Scientist: The target is a DUF952 domain-containing protein: MIFHITRMEEWEKATQEGMYTSQHLEKEGFIHCADPHQIIKVANSLFQNQTGLAILAIDPTQVSAEIKYEDLYNVGEDFPHIYGPLNIEAVICVSTFGPENDGTFRLPTRMKELLRD

The starting nanobody is: EVQLVESGGGLVQPGGSLRLSCAASGRTLWISYMGWFRQAPGQEREFVALINLPSGSTDYSDSAKGRFTISRDNAKNTVYLQMNSLKPEDTGVYFCAAKYAWLDYWDYWGQGTQVTVSS

Here is the predicted structure of the unmutated complex.
Amino acid sequence: MIFHITRMEEWEKATQEGMYTSQHLEKEGFIHCADPHQIIKVANSLFQNQTGLAILAIDPTQVSAEIKYEDLYNVGEDFPHIYGPLNIEAVICVSTFGPENDGTFRLPTRMKELLRD
Amino acid sequence: EVQLVESGGGLVQPGGSLRLSCAASGRTLWISYMGWFRQAPGQEREFVALINLPSGSTDYSDSAKGRFTISRDNAKNTVYLQMNSLKPEDTGVYFCAAKYAWLDYWDYWGQGTQVTVSS
């Protein structure tokens, strides 16, 4: 299971259009994703003080586009990148995603439960 | 957070050249793009050029194509704008900007450097 963070309004648009494309796909050629052990570090590093976010749980076996693991920014670990549009049926869970009172992010309980299954 | 410092602006005659530099410091991890914007007096800030730091791919405004070249030195966290065949309409304050990976907007900006193309 891999995760993507986007704006809730972008996810809502994707559900109406039948596919999620993200501005990153158009500009960079891929959609940014993260493994379970990576996603909260990404959120705390890059998404501080942002609201209106959604987190997507994605089944990588259902993604029709190619997934590559790369370290493009020399952070010391490879991250999954989806090189094409994200088909909606690969998204198995969506949640609102916002910082806790201390300004840090935690994985939603429903998604933690999915990881144990 | 990230700090961006521009340099290389100045006064130049029409047809001349300038090379702008933008050095990024502080929190430079995760920078996906760096770019140049400019603002003439009484006008809105406009896009000039950008470069994707991992891939090196570039994009230019119509007014910059063929005259300006953006380049990078990732070891120094620095980008450059080589400006050739300068015209009076290129006059303005040139701002460096940076965008982090995963994010959709230009969140970080330098103070700007003045470019004046004298008539």

All structures and binding effects here are computed predictions, not experimental measurements.

Numbering each chain sequentially, what does W30F/Y33R/L103S do to the nanobody?

Colleague: It is predicted to bind far more weakly than the starting design, which stays the current lead. Originally, CDR1's Trp30 rests against target Val42, Leu46, Tyr73, Val75 and Phe79. Binder Tyr33 hydrogen-bonds to the target's Lys27 backbone and touches Glu28, while CDR3's Leu103 meets target Phe47. The variant has no reliable modelled pose, and no single substitution can be blamed.

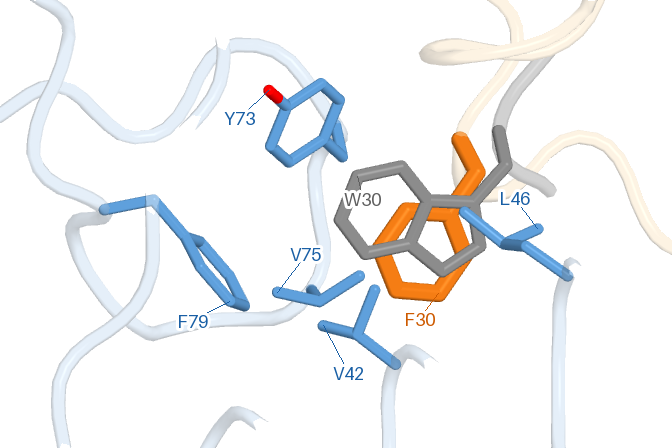
W30F beside target Val42, Leu46 and Tyr73, with the old side chain gray, the new one orange and target residues blue. The close-ups each come from a single predicted structure, whose polar contacts are dashed; some don't hold up in repeat predictions, and the text doesn't count them.

Scientist: What about W102E in CDR3?

Colleague: Much weaker binding is predicted. Binder Trp102 lies among target His4, Ile5, His32, Val42, Leu46 and Phe47. Glutamate gives no dependable pose, perhaps because, in this design, nothing makes up for the lost ring.

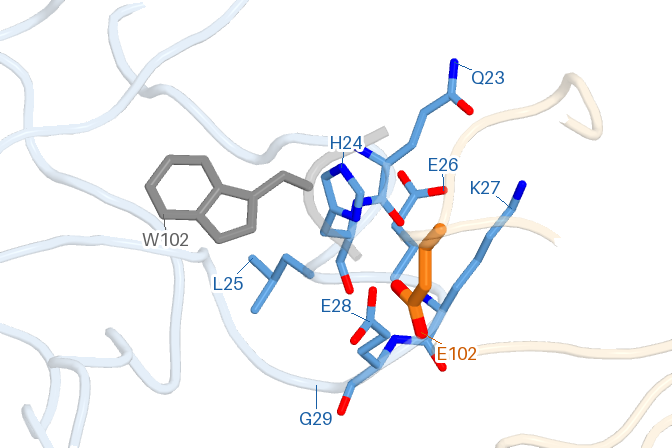
W102E overlaid on the earlier pose, near target His24, Lys27 and Glu28.

Scientist: And Y33R/Y100F/D104G?

Colleague: This variant is predicted to bind far more weakly. Besides replacing binder Tyr33, it alters CDR3's Tyr100, which touches target Leu46, and its Asp104, which hydrogen-bonds to target His24. The new contacts are uncertain, and the effects cannot be separated.

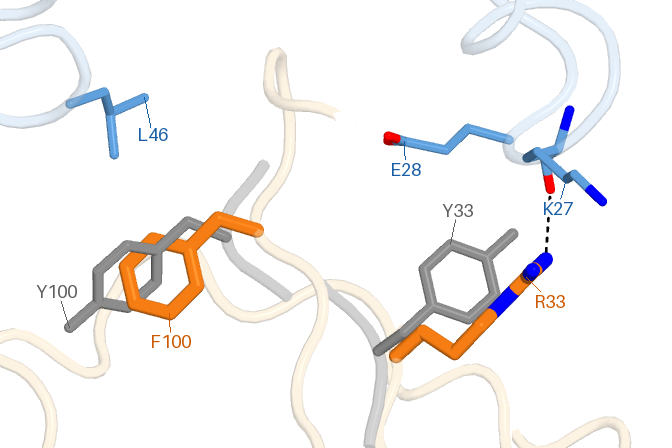
Y33R and Y100F with target Lys27, Glu28 and Leu46.

Scientist: How does K99R/W102G/L103H fare?

Colleague: It is expected to bind much more weakly. CDR3's Lys99 sits near the like charge of target Lys27, and arginine keeps that charge. Glycine strips away the binder's Trp102 ring, and histidine replaces the leucine against target Phe47. Lost packing is a plausible cause, though there is no trustworthy pose to check.

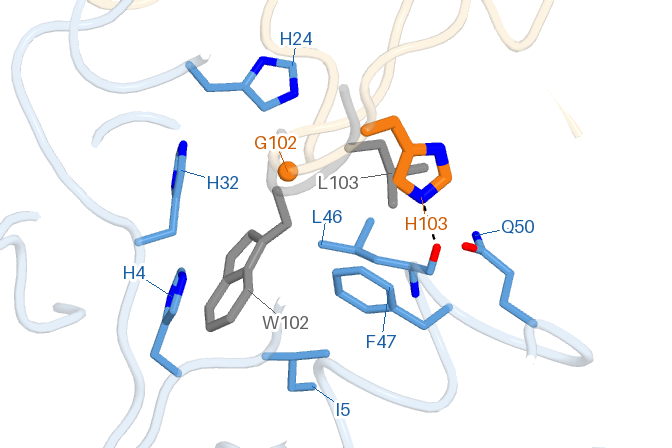
W102G and L103H among target His24, His32, Leu46 and Phe47.

Scientist: What happens with A101S?

Colleague: The prediction is far weaker binding. CDR3's Ala101 sits against target Tyr73, where an added hydroxyl might be hard to accommodate. The variant cannot be placed reliably, and that contact alone hardly explains so large a loss.

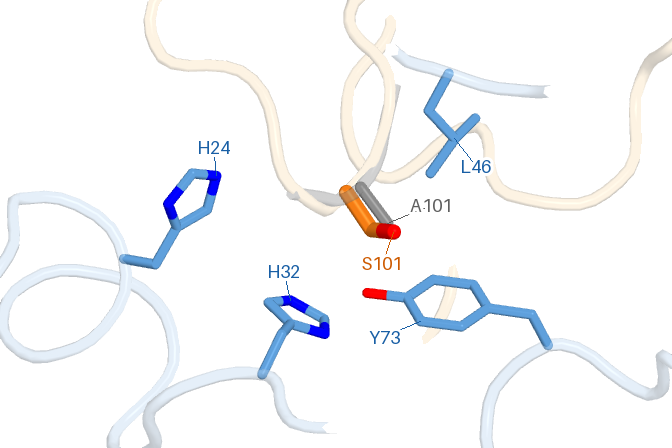
A101S near target His24, His32, Leu46 and Tyr73.

Scientist: And L29S in CDR1?

Colleague: It is predicted to bind more tightly and becomes the current lead. Binder Leu29 touched target Asn74 and Val75. Serine keeps the Val75 contact, and binder Trp30 gains a backbone-to-backbone hydrogen bond with target Tyr73. A smaller side chain may let CDR1 settle against this target loop.

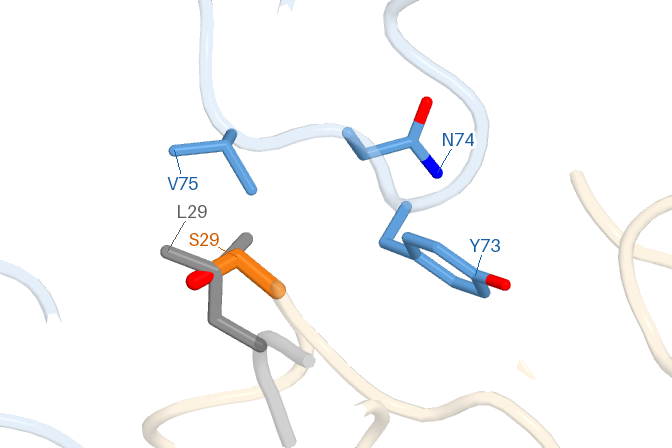
L29S beside target Tyr73, Asn74 and Val75.

Scientist: With L29S carried forward, what does W102E do?

Colleague: That variant is predicted to bind far more weakly than the current lead. Binder Trp102 still fills the site around target Ile5, Val42 and Phe47, and its backbone hydrogen-bonds to target His24 and His32. With glutamate, no convincing arrangement emerges.

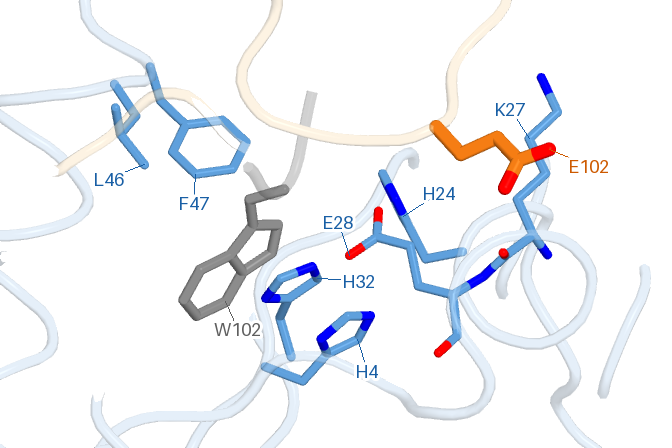
W102E overlaid on the earlier pose, near target His24, His32 and Phe47.

Scientist: What about W30Y/Y33M/Y100P?

Colleague: Binding is predicted to be much weaker, with the pose unresolved. The substitutions shrink the binder's Trp30 ring, remove the aromatic beside target Glu28 and put proline where tyrosine met target Leu46. Proline could also distort CDR3, but any of these might be responsible.

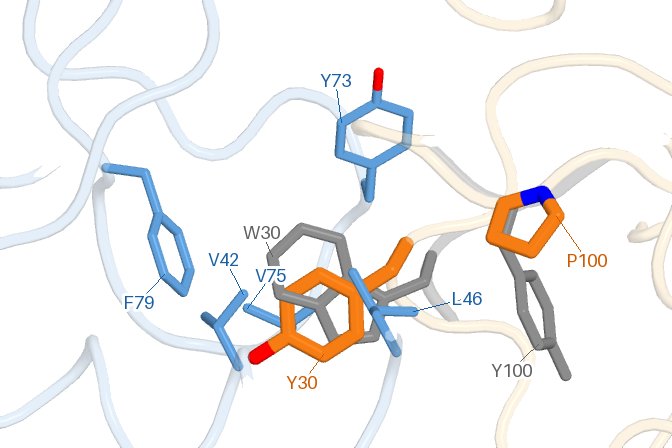
W30Y and Y100P with target Val42, Leu46, Tyr73 and Phe79.

Scientist: And W30I/I31F/L103F?

Colleague: This one is also predicted to bind far more weakly. It trades the binder's broad Trp30 ring for a branched chain, enlarges binder Ile31, which only grazes target Tyr73, and adds bulk beside target Phe47. Without a credible pose, the cause stays open.

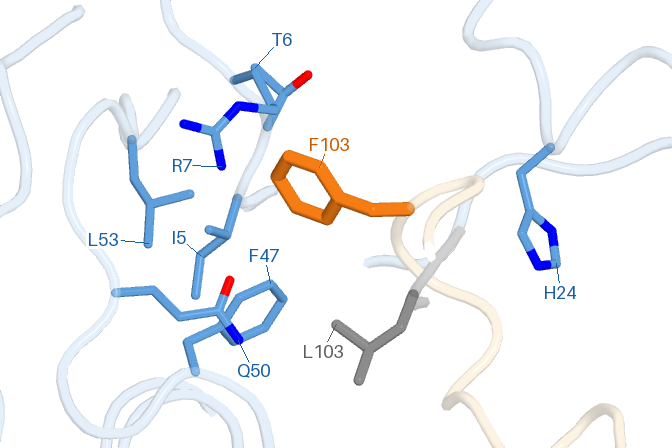
L103F near target His24, Phe47 and Gln50.

Scientist: What does N52F do in CDR2?

Colleague: Tighter binding is predicted, making this the current lead. Binder Asn52 scarcely reached target Glu28, whereas phenylalanine lies against both Glu28 and Phe30, probably covering loop surface that was going unused. Binder Tyr33 also gains a hydrogen bond to target Glu28, and binder Lys99 is no longer close to the positive charge of target Lys27.

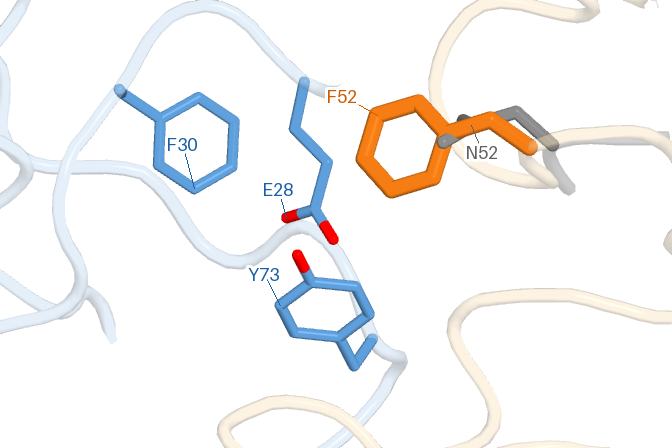
N52F with target Glu28, Phe30 and Tyr73.

Scientist: How does W102E fare on top of L29S/N52F?

Colleague: It is predicted to bind much more weakly. In the current lead, binder Trp102 contacts target His4, Ile5, His32, Val42, Leu46 and Phe47, among others. Glutamate yields no reliable pose, suggesting that this substitution alone cannot replace that packing.

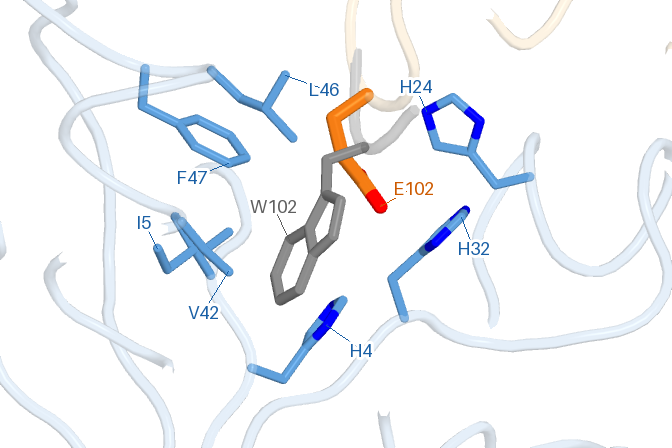
W102E among target His4, Ile5, His32 and Phe47.

Scientist: And the reversion S29L?

Colleague: Leucine is predicted to bind more weakly, so serine stays. Binder Ser29 now only brushes target Tyr73, Asn74 and Val75, while leucine rests on Asn74. More contact need not help, and the contacts alone do not explain the preference.

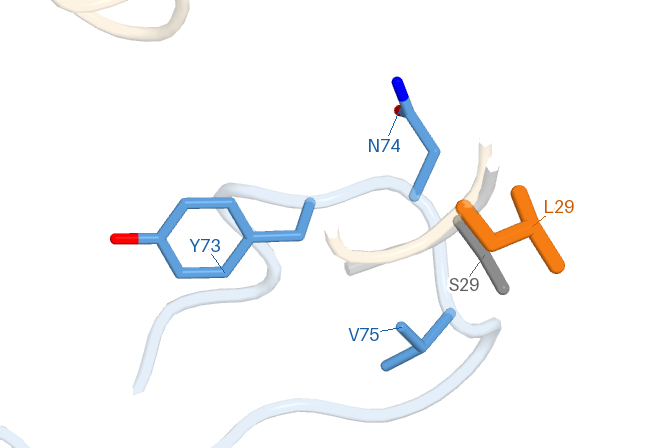
S29L beside target Tyr73, Asn74 and Val75.

Scientist: What about W30G?

Colleague: Predicted binding is far weaker. Glycine keeps the backbone hydrogen bond to target Tyr73 but loses the ring's contacts with Val42, Leu46, Tyr73, Val75 and Phe79. CDR3 contacts shift too, with binder Trp102 leaving target Leu46. This single substitution suggests that the hydrophobic patch needs a large side chain over it.

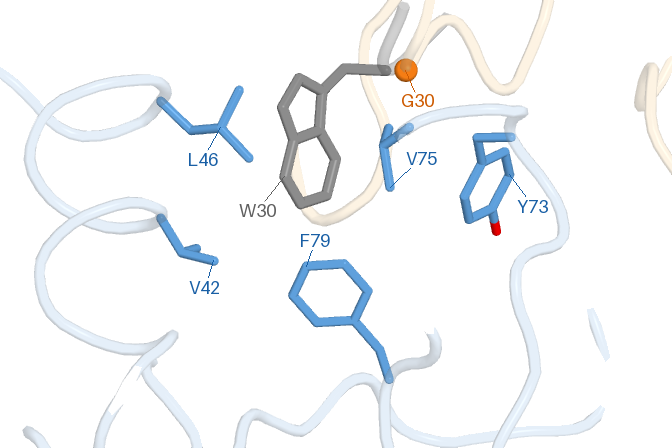
W30G with target Val42, Leu46, Tyr73, Val75 and Phe79.

Scientist: And S32A/W102E/L103H?

Colleague: This variant is predicted to bind more tightly and becomes the current lead. CDR1's Ala32 touches target Tyr73, as serine did. Binder Glu102 gives up most of tryptophan's contacts, but hydrogen-bonds to target His24 and lies against His24 and Phe47. Binder His103 hydrogen-bonds to the target's Leu46 backbone, replacing leucine's contacts with His24 and Phe47.

Elsewhere, binder Trp30 gains contact with target His32, while binder Tyr100 leaves target Leu46, and binder Asp104 and Tyr105 lose hydrogen bonds to target His24 and Gln50. CDR3 seems to adopt a more polar fit. Glutamate alone was strongly disfavored, so its effect depends on its company, and no one substitution earns the credit.

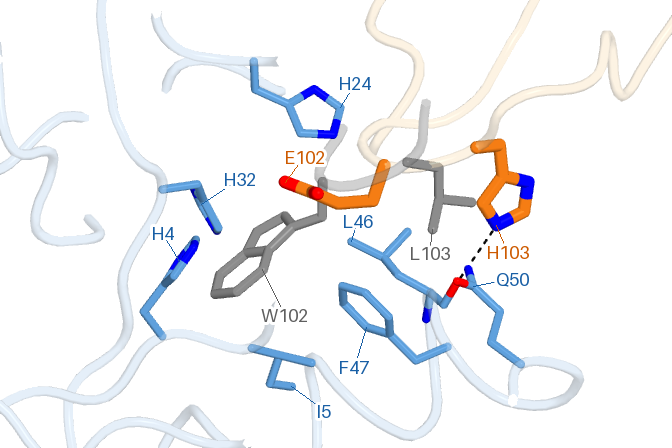
W102E and L103H with target His24, His32, Leu46 and Phe47.

Scientist: What does F52H do?

Colleague: It is predicted to bind far more weakly. Binder Phe52 now lies against target Glu28, Phe30 and Tyr73. Smaller, more polar histidine may suit those aromatic neighbors poorly, though its own placement is uncertain.

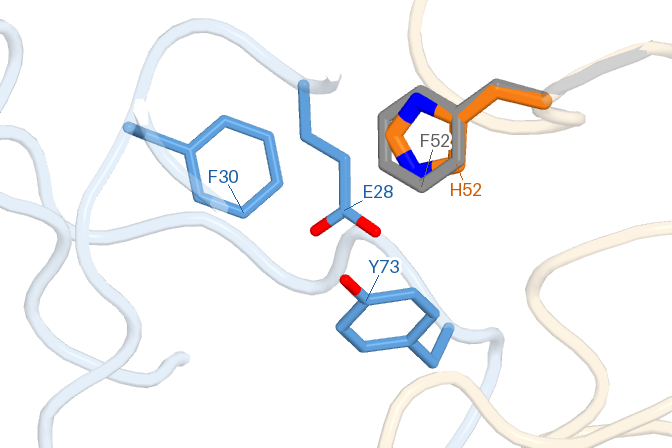
F52H overlaid on the earlier pose, with target Glu28, Phe30 and Tyr73.

Scientist: How does S29L fare in this background?

Colleague: Weaker binding is predicted again. Serine and leucine both touch target Val75, but with leucine, binder Trp30 loses its contact with target His32. The extra bulk may nudge the neighboring ring.

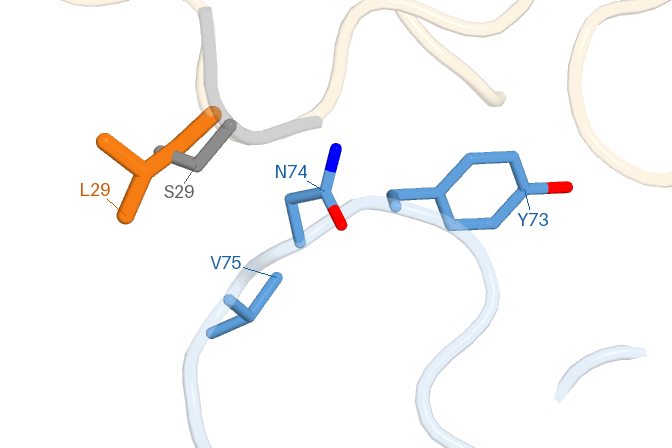
S29L near target Tyr73, Asn74 and Val75.

Scientist: And S29R?

Colleague: It is predicted to bind more weakly, so the current lead stands. Serine sits against target Val75, whereas arginine only skims Tyr73, Asn74 and Val75. Together with leucine, this suggests that a small residue fits best here.

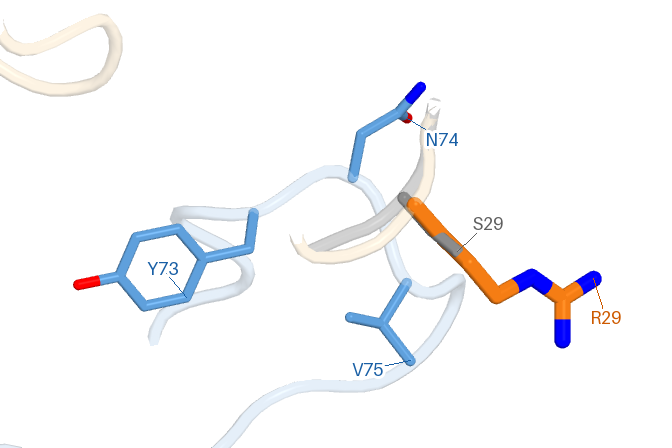
S29R beside target Tyr73, Asn74 and Val75.

Scientist: Which design is best overall?

Colleague: The one carrying L29S/S32A/N52F/W102E/L103H, which is predicted to bind far more tightly than the start and has a confidently modelled interface. Its sequence is: EVQLVESGGGLVQPGGSLRLSCAASGRTSWIAYMGWFRQAPGQEREFVALIFLPSGSTDYSDSAKGRFTISRDNAKNTVYLQMNSLKPEDTGVYFCAAKYAEHDYWDYWGQGTQVTVSS

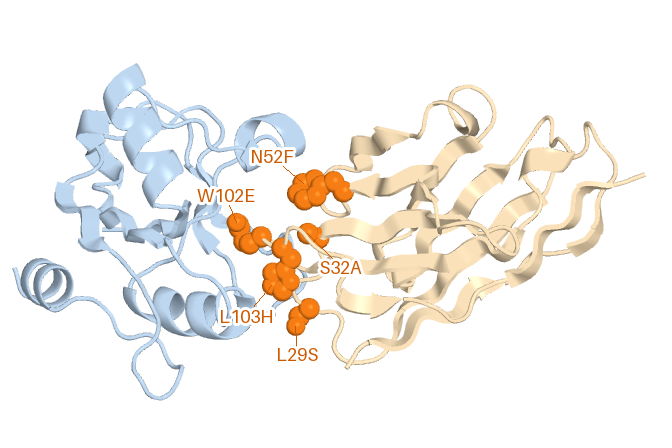
The final complex, with the target pale blue, the binder pale orange and side chains that differ from the start as orange spheres.

Scientist: What does this target want from a binder?

Colleague: The predictions favor large aromatic anchors: binder Trp30 over target His32, Val42, Leu46, Tyr73, Val75 and Phe79, and binder Phe52 against target Glu28, Phe30 and Tyr73. They also favor a small residue, serine, at binder position 29. Binder Ala32, Pro54 and Ala101 gather around target Tyr73, and binder Tyr33 hydrogen-bonds to target Glu28, though of these only Ala101 is varied alone.

In CDR3, Trp102 with Leu103 offers hydrophobic packing, but the predictions prefer Glu102 and His103, hydrogen-bonded to target His24 and the Leu46 backbone, when they arrive together with binder Ala32. They disfavor introducing Glu102 alone, removing the binder's Trp30 ring, placing leucine or arginine at its position 29, and making the polar substitutions F52H or A101S.